FlgN is a bacterial chaperone that helps export building blocks of the flagellum. The site considered here is a long, mostly helical surface where hydrophobic side chains lie among polar and charged ones, and the binder is a minibinder of 90 residues. Every structure and outcome below is computed rather than measured, with changes in binding taken from how a model rates each variant's interface.

Target sequence: MAKTTQDLQATWWEWLSMSERLLTALHRQTVALTLRKVEKIEEIQTDLDDLMDKMQELDDKAAALARGLAEELGVEPSLRSLVNVLEKAEAQQVQALANRVVVVGRNLQAVIDKNQALIASELDFINGTAAILVREAQAQTPGYGPAKSNSRSLAMDQAA

Starting binder: MTFKEFKKMRKNFIESKLAKVEKLAADGNFNAEELEKIAKLELAFPFVSFFLYLHLKLLALKKFINGDDDDDEAEEEEEEAEEELEELLR

Predicted structure:
Amino acid sequence: MAKTTQDLQATWWEWLSMSERLLTALHRQTVALTLRKVEKIEEIQTDLDDLMDKMQELDDKAAALARGLAEELGVEPSLRSLVNVLEKAEAQQVQALANRVVVVGRNLQAVIDKNQALIASELDFINGTAAILVREAQAQTPGYGPAKSNSRSLAMDQAA
Amino acid sequence: MTFKEFKKMRKNFIESKLAKVEKLAADGNFNAEELEKIAKLELAFPFVSFFLYLHLKLLALKKFINGDDDDDEAEEEEEEAEEELEELLR
């Protein structure tokens, strides 16, 4: 009957705290992407990476705690299996915390979906621009690239 | 895939891209400053890979918490997202 999930729950509370900081950083990234502030995008990505490092540590810790507890209790290492064998009050606490984690996960996913769409649009624009510049550079070199007239760049040749 | 492994793949992708841009600048076809700005904007692409990685972690968390009755479907979603991430960083 001891508080066998106490460390697991504490780890999830830390995860929730870190996820709030992640949400804030993701919103800052949305703004930076919209304004095309490359230096700001890079700065915020460093913050996101630091937060992910911390969240990965919390994930690893939670997984280890869950595996150890499941082994001790003789069940599969899943929340559903653990809740089914825990004392009723403790099971209710764990389930309530897990429900909160799910809600936060949905919020994170929604911001991710938005940022992915913004980045995809910006990358298509950027890649198109870079491709045009590469093609123009290649056309300036005789016999390089699939030039129709097999000549140097029109701008370079016509100016000379 | 761990986040450490993801960061290494992202770093290698960025370095490869920058090396190609520097070669174009060395060939004298573009202004080096302009090419750097374009390359930095193109490197916003790794931020998409970060969001895909986070998506993968959220799928794993959802699977652990809910214990989806159809583990094959959840595993298929995870495999598709992982393949998309790897292709993006290729």
């Amino acid at each position: 009957m001891a508080k066998t999930t106490q460390d697991l729950q504490a780890t999830w509370w830390e995860w929730l705290s870190m996820s709030e900081r992640l949400l804030t950083a993701l919103h800052r990234q949305t703004v930076a992407l919209t304004l095309r502030k490359v230096e700001k995008i890079e700065e915020i990505q460093t913050d996101l990476d630091d937060l992910m490092d911390k969240m990965q540590e919390l994930d690893d810790k939670a997984a280890a705690l869950a595996r150890g507890l499941a082994e001790e209790l003789g069940v599969e290492p899943s929340l559903r299996s653990l809740v089914n064998v825990l004392e009723k009050a403790e099971a209710q606490q764990v389930q309530a915390l897990a429900n909160r984690v799910v809600v936060v996960g949905r919020n994170l996913q929604a911001v991710i979906d938005k940022n992915q769409a913004l980045i995809a649009s910006e990358l298509d624009f950027i890649n198109g621009t870079a491709a045009i510049l590469v093609r123009e550079a290649q056309a300036q070199t005789p016999g390089y690239g699939p030039a129709k007239s097999n000549s140097r760049s029109l701008a370079m040749d016509q100016a000379a | 895939m761990t986040f450490k492994e993801f960061k290494k793949m992202r770093k290698n992708f960025i370095e490869s891209k920058l090396a190609k841009v520097e070669k174009l600048a060395a060939d004298g076809n573009f202004n080096a400053e302009e090419l750097e700005k374009i390359a930095k904007l193109e490197l916003a692409f790794p931020f998409v890979s970060f969001f895909l990685y986070l998506h993968l972690k959220l799928l794993a968390l959802k699977k652990f918490i809910n214990g989806d009755d159809d583990d094959d479907e959840a595993e298929e979603e995870e495999e598709e997202a992982e393949e998309e991430l790897e292709e993006l960083l290729r």

In the starting model, the binder's first helix brings Phe3, Lys7 and Arg10 to the target's Asp49, Met52 and Asp53. Its second helix makes most of the other contacts, running from the target's Ala130 at one end to Trp12 and Leu79 at the other.

The first round makes the substitution L61M on the second helix, where Leu61 rests against the target's Trp15 and Val101. Predicted affinity stays about the same. Methionine keeps both partners, and as the pose shifts, the binder's Lys57 meets the target's Asp59. This spot seems to accept either medium-sized hydrophobic side chain, and the starting design stays in place.

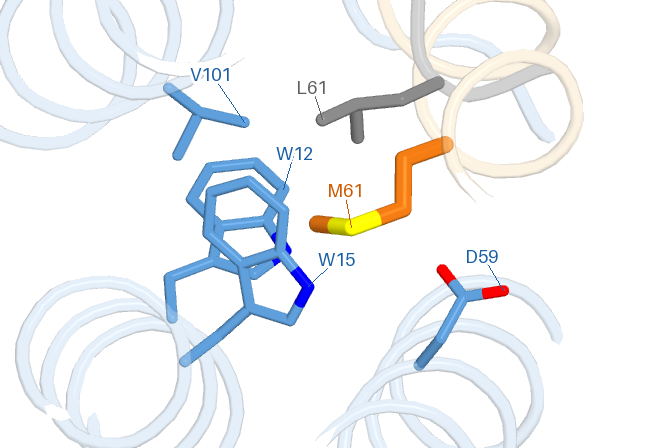
L61M beside the target's Trp12, Trp15, Asp59 and Val101, with the old side chain in gray, the new one in orange and target residues in blue. Each close-up shows one of several predicted models, with close polar atoms joined by dashes; the text counts only contacts that most of the models share.

Round two tries V48L at a valine that touches the target's Ile119. Predicted affinity increases, making this the best design so far. Leucine keeps that contact while the binder settles a little differently, with its Phe30 reaching the target's Gln138 and its Phe51 leaving Leu26. Leucine is longer than valine and more comfortable in a helix, and either property could explain the gain.

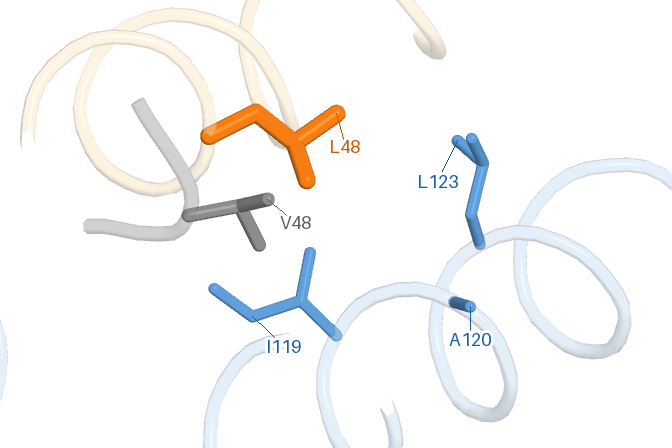
V48L with the target's Ile119, Ala120 and Leu123.

Next comes F3H. The binder's Phe3 lies across the target's Asp49, Met52, Asp53 and Gln56, and shares a backbone hydrogen bond with Gln56. The result is a large decrease in predicted affinity, and the model can no longer place the binder reliably. Histidine is also a flat ring, but it is smaller and more polar, so it probably makes a poorer cover for Met52.

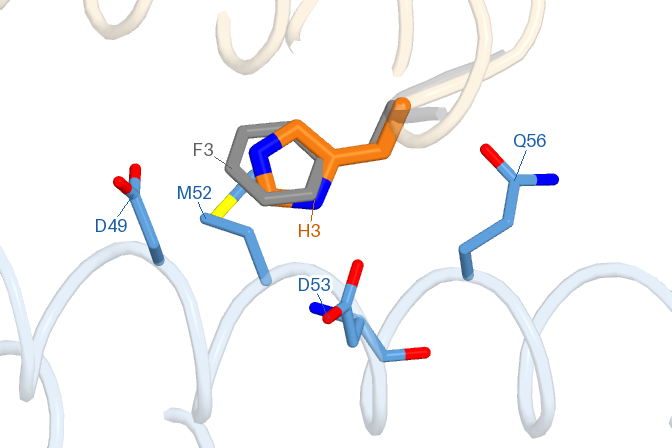
F3H with the target's Asp49, Met52, Asp53 and Gln56.

Round four combines F3R, E22K and L61W. Phe3 sits over the Met52 patch, the binder's Glu22 only grazes the target's Ala147, and Leu61 contacts Trp15 and Val101. Predicted affinity decreases sharply, with no dependable pose to inspect. Arginine might seem a match for the nearby aspartates, but it gives up the aromatic ring, while tryptophan may crowd position 61. The blame cannot be divided among the three substitutions.

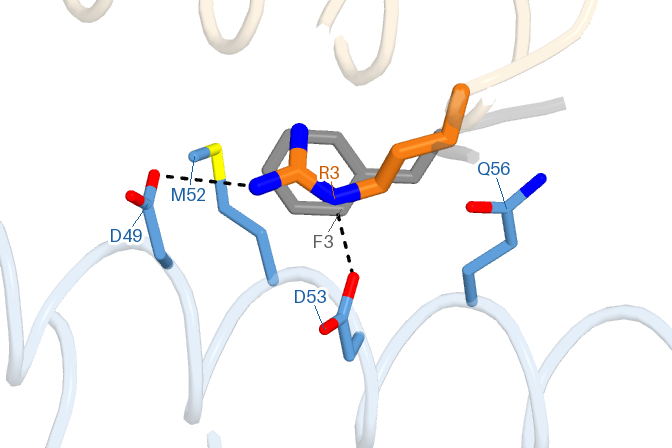
F3R with the target's Asp49, Met52, Asp53 and Gln56.

Round five pairs L54Q with D68N. Leu54 nestles among the target's Leu22, Met52 and Ile112, while Asp68, in a binder loop, brushes the target's Arg80. Here predicted affinity decreases steeply and the binder's placement becomes uncertain. Burying a polar amide among hydrophobic side chains is the likelier cost, though removing a negative charge near Arg80 could contribute.

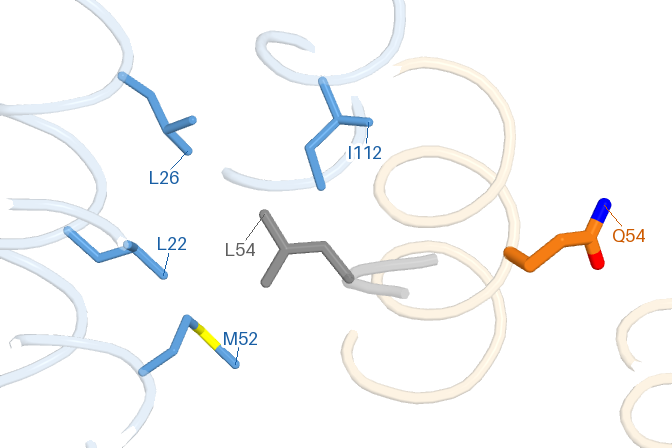
L54Q, overlaid on the earlier design's pose, with the target's Leu22, Leu26, Met52 and Ile112.

In round six, F3L and F64Y alter two widely separated phenylalanines. Phe3 covers the Met52 patch, and Phe64 fits against the target's Trp12, Ala66, Ser78 and Leu79, with a hydrogen bond between its backbone and that of Leu79. A large decrease in predicted affinity follows, and no convincing complex emerges. Leucine may cover too little surface, or tyrosine's hydroxyl may have no room, but the pair does not tell us which.

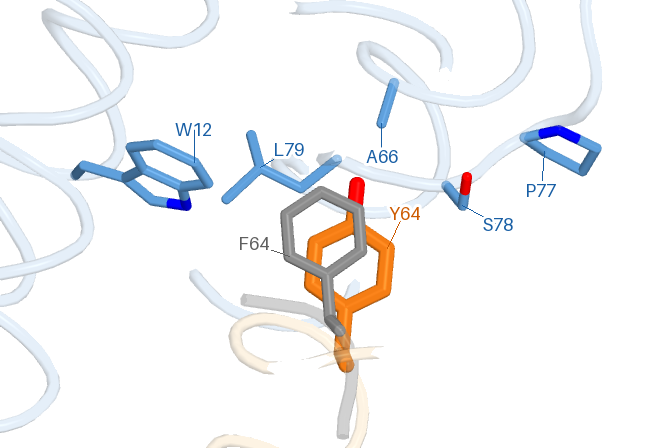
F64Y with the target's Trp12, Ala66, Pro77, Ser78 and Leu79.

Round seven tests R10A alone, at an arginine that forms a salt bridge with the target's Asp49. Predicted affinity decreases greatly, and the model loses track of where the binder belongs. Alanine has neither the charge nor the reach to pair with aspartate, which suggests that this bridge helps hold the first helix in place.

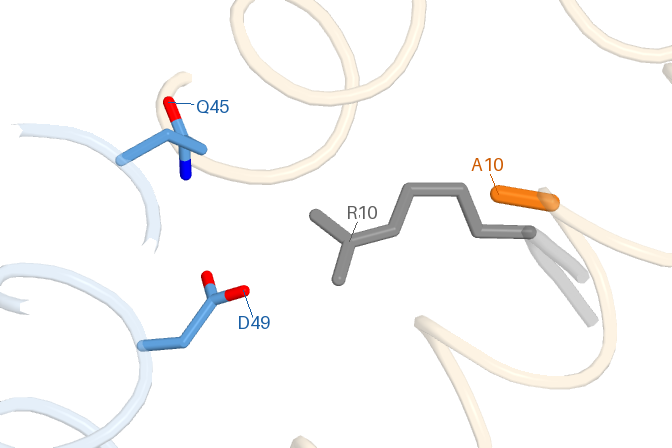
R10A with the target's Gln45 and Asp49.

F50W and I65V make up round eight. The binder's Phe50 meets the target's Gln45, Leu48 and Met52, and its Ile65 meets Leu79, Ala98, Val101 and Val102. Together they bring a steep decrease in predicted affinity and leave the pose unresolved. Both substitutions stay hydrophobic, so size is the natural suspect: tryptophan may overfill one space, or valine may underfill the other.

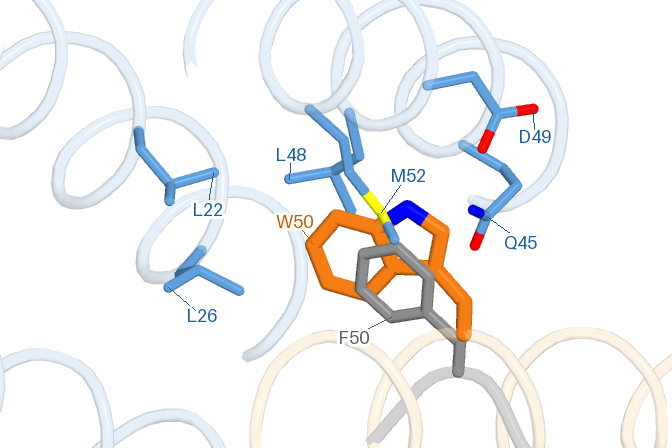
F50W with the target's Leu22, Leu26, Gln45, Leu48, Asp49 and Met52.

Round nine makes Y53A, at a tyrosine that leans on the target's Met52 and hydrogen bonds to Gln56. Predicted affinity decreases by a wide margin, without a trustworthy bound structure. Alanine removes the ring and the hydroxyl at once, so this round alone cannot say which one matters.

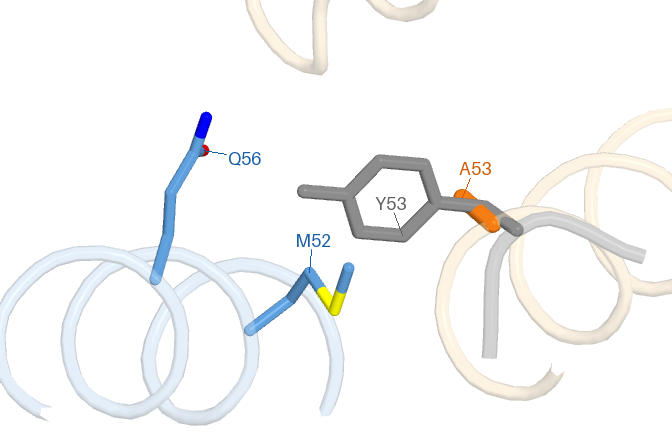
Y53A with the target's Met52 and Gln56.

Round ten introduces F51L, where the binder's phenylalanine contacts the target's Ile112, Asn115, Gln116 and Ile119. This time predicted affinity increases, and Leu51 joins Leu48 in the best design so far. Leucine retains Ile112, Asn115 and Gln116 but lets go of Ile119. The pose shifts, and the binder also loses the contacts of Phe47 with Ile119 and Leu54 with Met52, plus a salt bridge from Lys57 to Asp59. These losses do not explain the gain, though a smaller side chain may let the helix seat more comfortably.

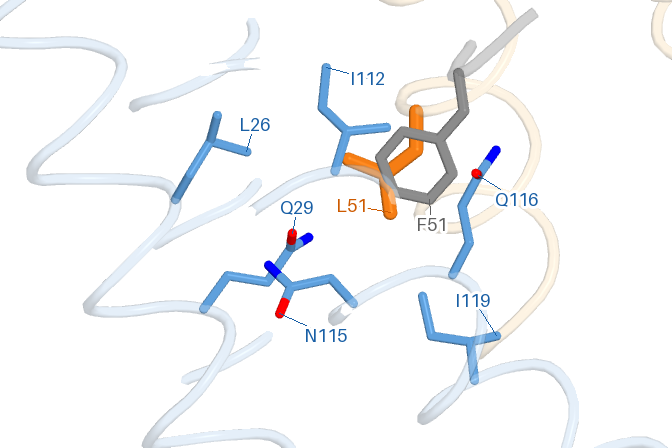
F51L with the target's Leu26, Gln29, Ile112, Asn115, Gln116 and Ile119.

Round eleven replaces two binder lysines through K20E and K37L. Neither has a steady contact with the target. Predicted affinity decreases heavily, and the model finds no pose it can settle on. The contacts offer no explanation, although reversing the charge at position 20 could disturb the binder's own fold.

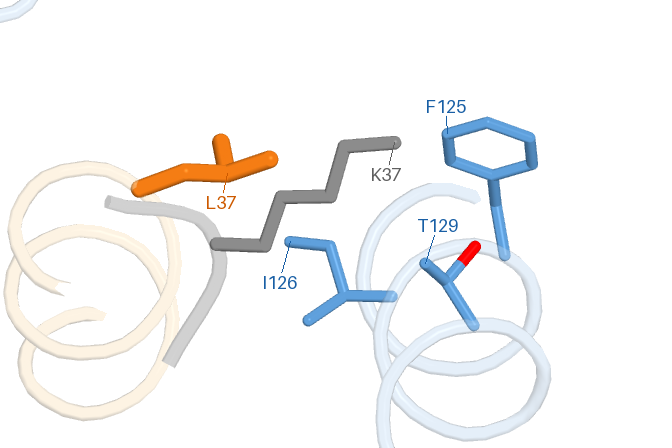
K37L, overlaid on the earlier design's pose, with the target's Phe125, Ile126 and Thr129.

Round twelve takes K37L with Y53F and R90S. Lys37 and the terminal Arg90 have no lasting partners on the target, while Tyr53 touches Met52 and hydrogen bonds to Gln56. The trio increases predicted affinity, and all three are carried forward. Leu37 now lies against the target's Ile126, Thr129 and Ala130, Phe53 stays on Met52, and Ser90 remains free. In the shifted pose, the binder's Lys57 hydrogen bonds to Gln56, its Leu41 touches Ile126, and its Ile65 leaves Ala98.

The new hydrophobic contact at position 37 is a plausible source of the gain, though no substitution is isolated. Comparison with earlier rounds suggests that the ring at position 53 matters more than its hydroxyl, and that K20E was the likelier problem in round eleven.

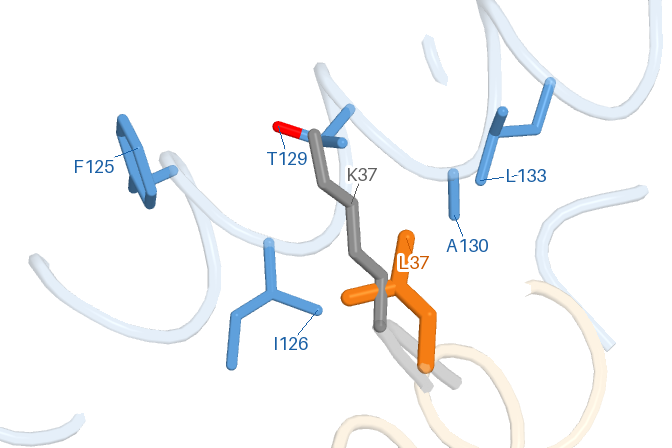
K37L with the target's Phe125, Ile126, Thr129, Ala130 and Leu133.

Round thirteen combines E34L and L41K. The binder's Glu34 touches the target's Leu133, and its Leu41 touches Ile126, Asn127 and Ala159. Predicted affinity increases, so this pair enters the best design so far. Leu34 contacts Ala130, while Lys41 stretches past Leu123 and hydrogen bonds to the backbone of Gln158, Ala159 and Ala160 at the target's C-terminus. Lysine suits such a spot because its carbon chain can lie against hydrophobic surface while its amino group reaches exposed carbonyls. Either substitution, or both, could account for the gain.

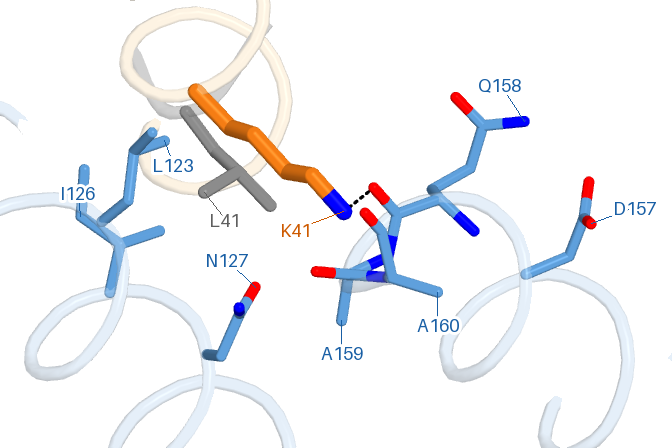
L41K with the target's Leu123, Ile126, Asn127, Asp157, Gln158, Ala159 and Ala160.

Round fourteen tries F47L, where the binder's ring spans the target's Ile41, Glu42 and Gln45. Predicted affinity is essentially unchanged, and Phe47 stays. Leucine keeps only Ile41, while farther along the helix Phe64 picks up the target's Pro77. The ring's contacts with the polar residues apparently add little.

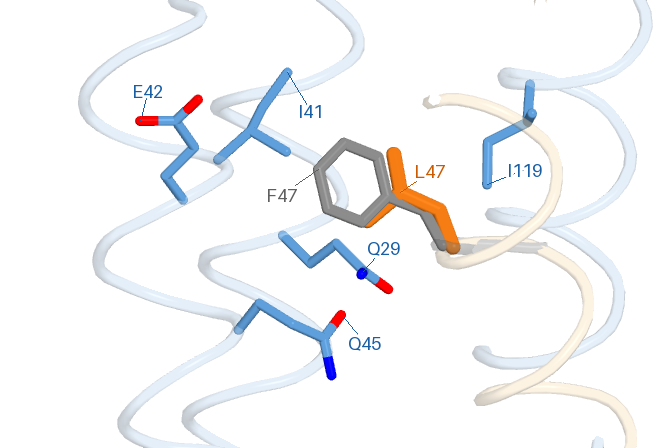
F47L with the target's Gln29, Ile41, Glu42, Gln45 and Ile119.

Round fifteen makes V21T and I38E. The binder's Val21 has no regular target contact, and its Ile38 rests against the target's Gln158. There is a decrease in predicted affinity, so neither is kept. Thr21 remains out of contact, Glu38 touches the target's Met156 instead, and Lys41 gains Ile126 but loses both its contact and its hydrogen bond with Ala159. The glutamate may unsettle the binder's hold on the target's tail, though threonine could also weaken the first helix.

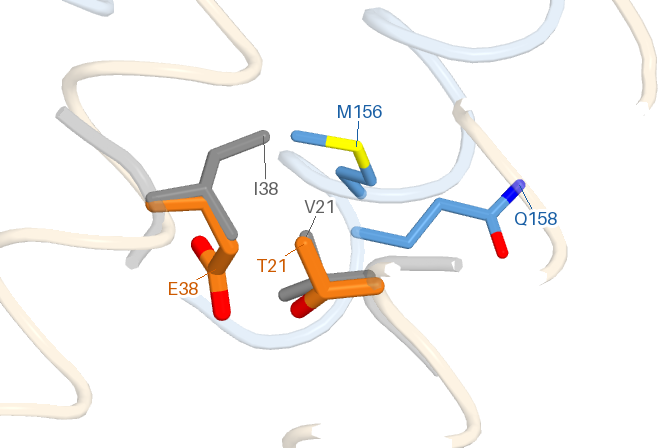
I38E and V21T, shown with the target's Met156 and Gln158.

The best design overall comes from round thirteen and carries E34L, K37L, L41K, V48L, F51L, Y53F and R90S. Its modelled interface is confident, and its predicted affinity is far higher than that of the starting design.

Final binder: MTFKEFKKMRKNFIESKLAKVEKLAADGNFNAELLELIAKKELAFPFLSFLLFLHLKLLALKKFINGDDDDDEAEEEEEEAEEELEELLS

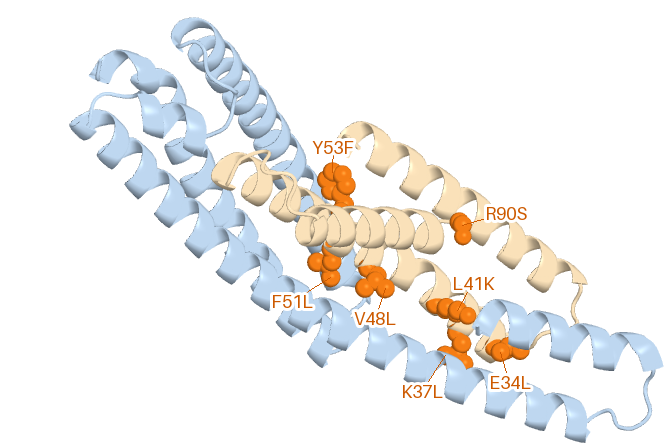
The final complex, with the target in pale blue, the binder in pale orange and the side chains that differ from the start as orange spheres.

Against FlgN, the predictions favor a long hydrophobic stripe on the binder's second helix, supported by polar contacts at its edges. Around the target's Met52, they favor phenylalanine at binder position 3, an aromatic ring at 53 and arginine at 10 to pair with Asp49. Leucines at 48 and 51 suit the stretch from the target's Ile112 to Ile119. Position 47 accepts phenylalanine or leucine, and 61 accepts leucine or methionine.

With less certainty, since these positions changed only in groups, the predictions favor leucines at 34 and 37 near the target's Ala130, lysine at 41 for its C-terminal backbone, and keeping Phe50, Leu54, Phe64 and Ile65. The clearest things to avoid are histidine at position 3 and trimming 10 or 53 to alanine. Polar side chains at 38 or 54, tryptophan at 50 or 61 and a charge reversal at 20 also deserve caution, as each appears only in combinations with lower predicted affinity.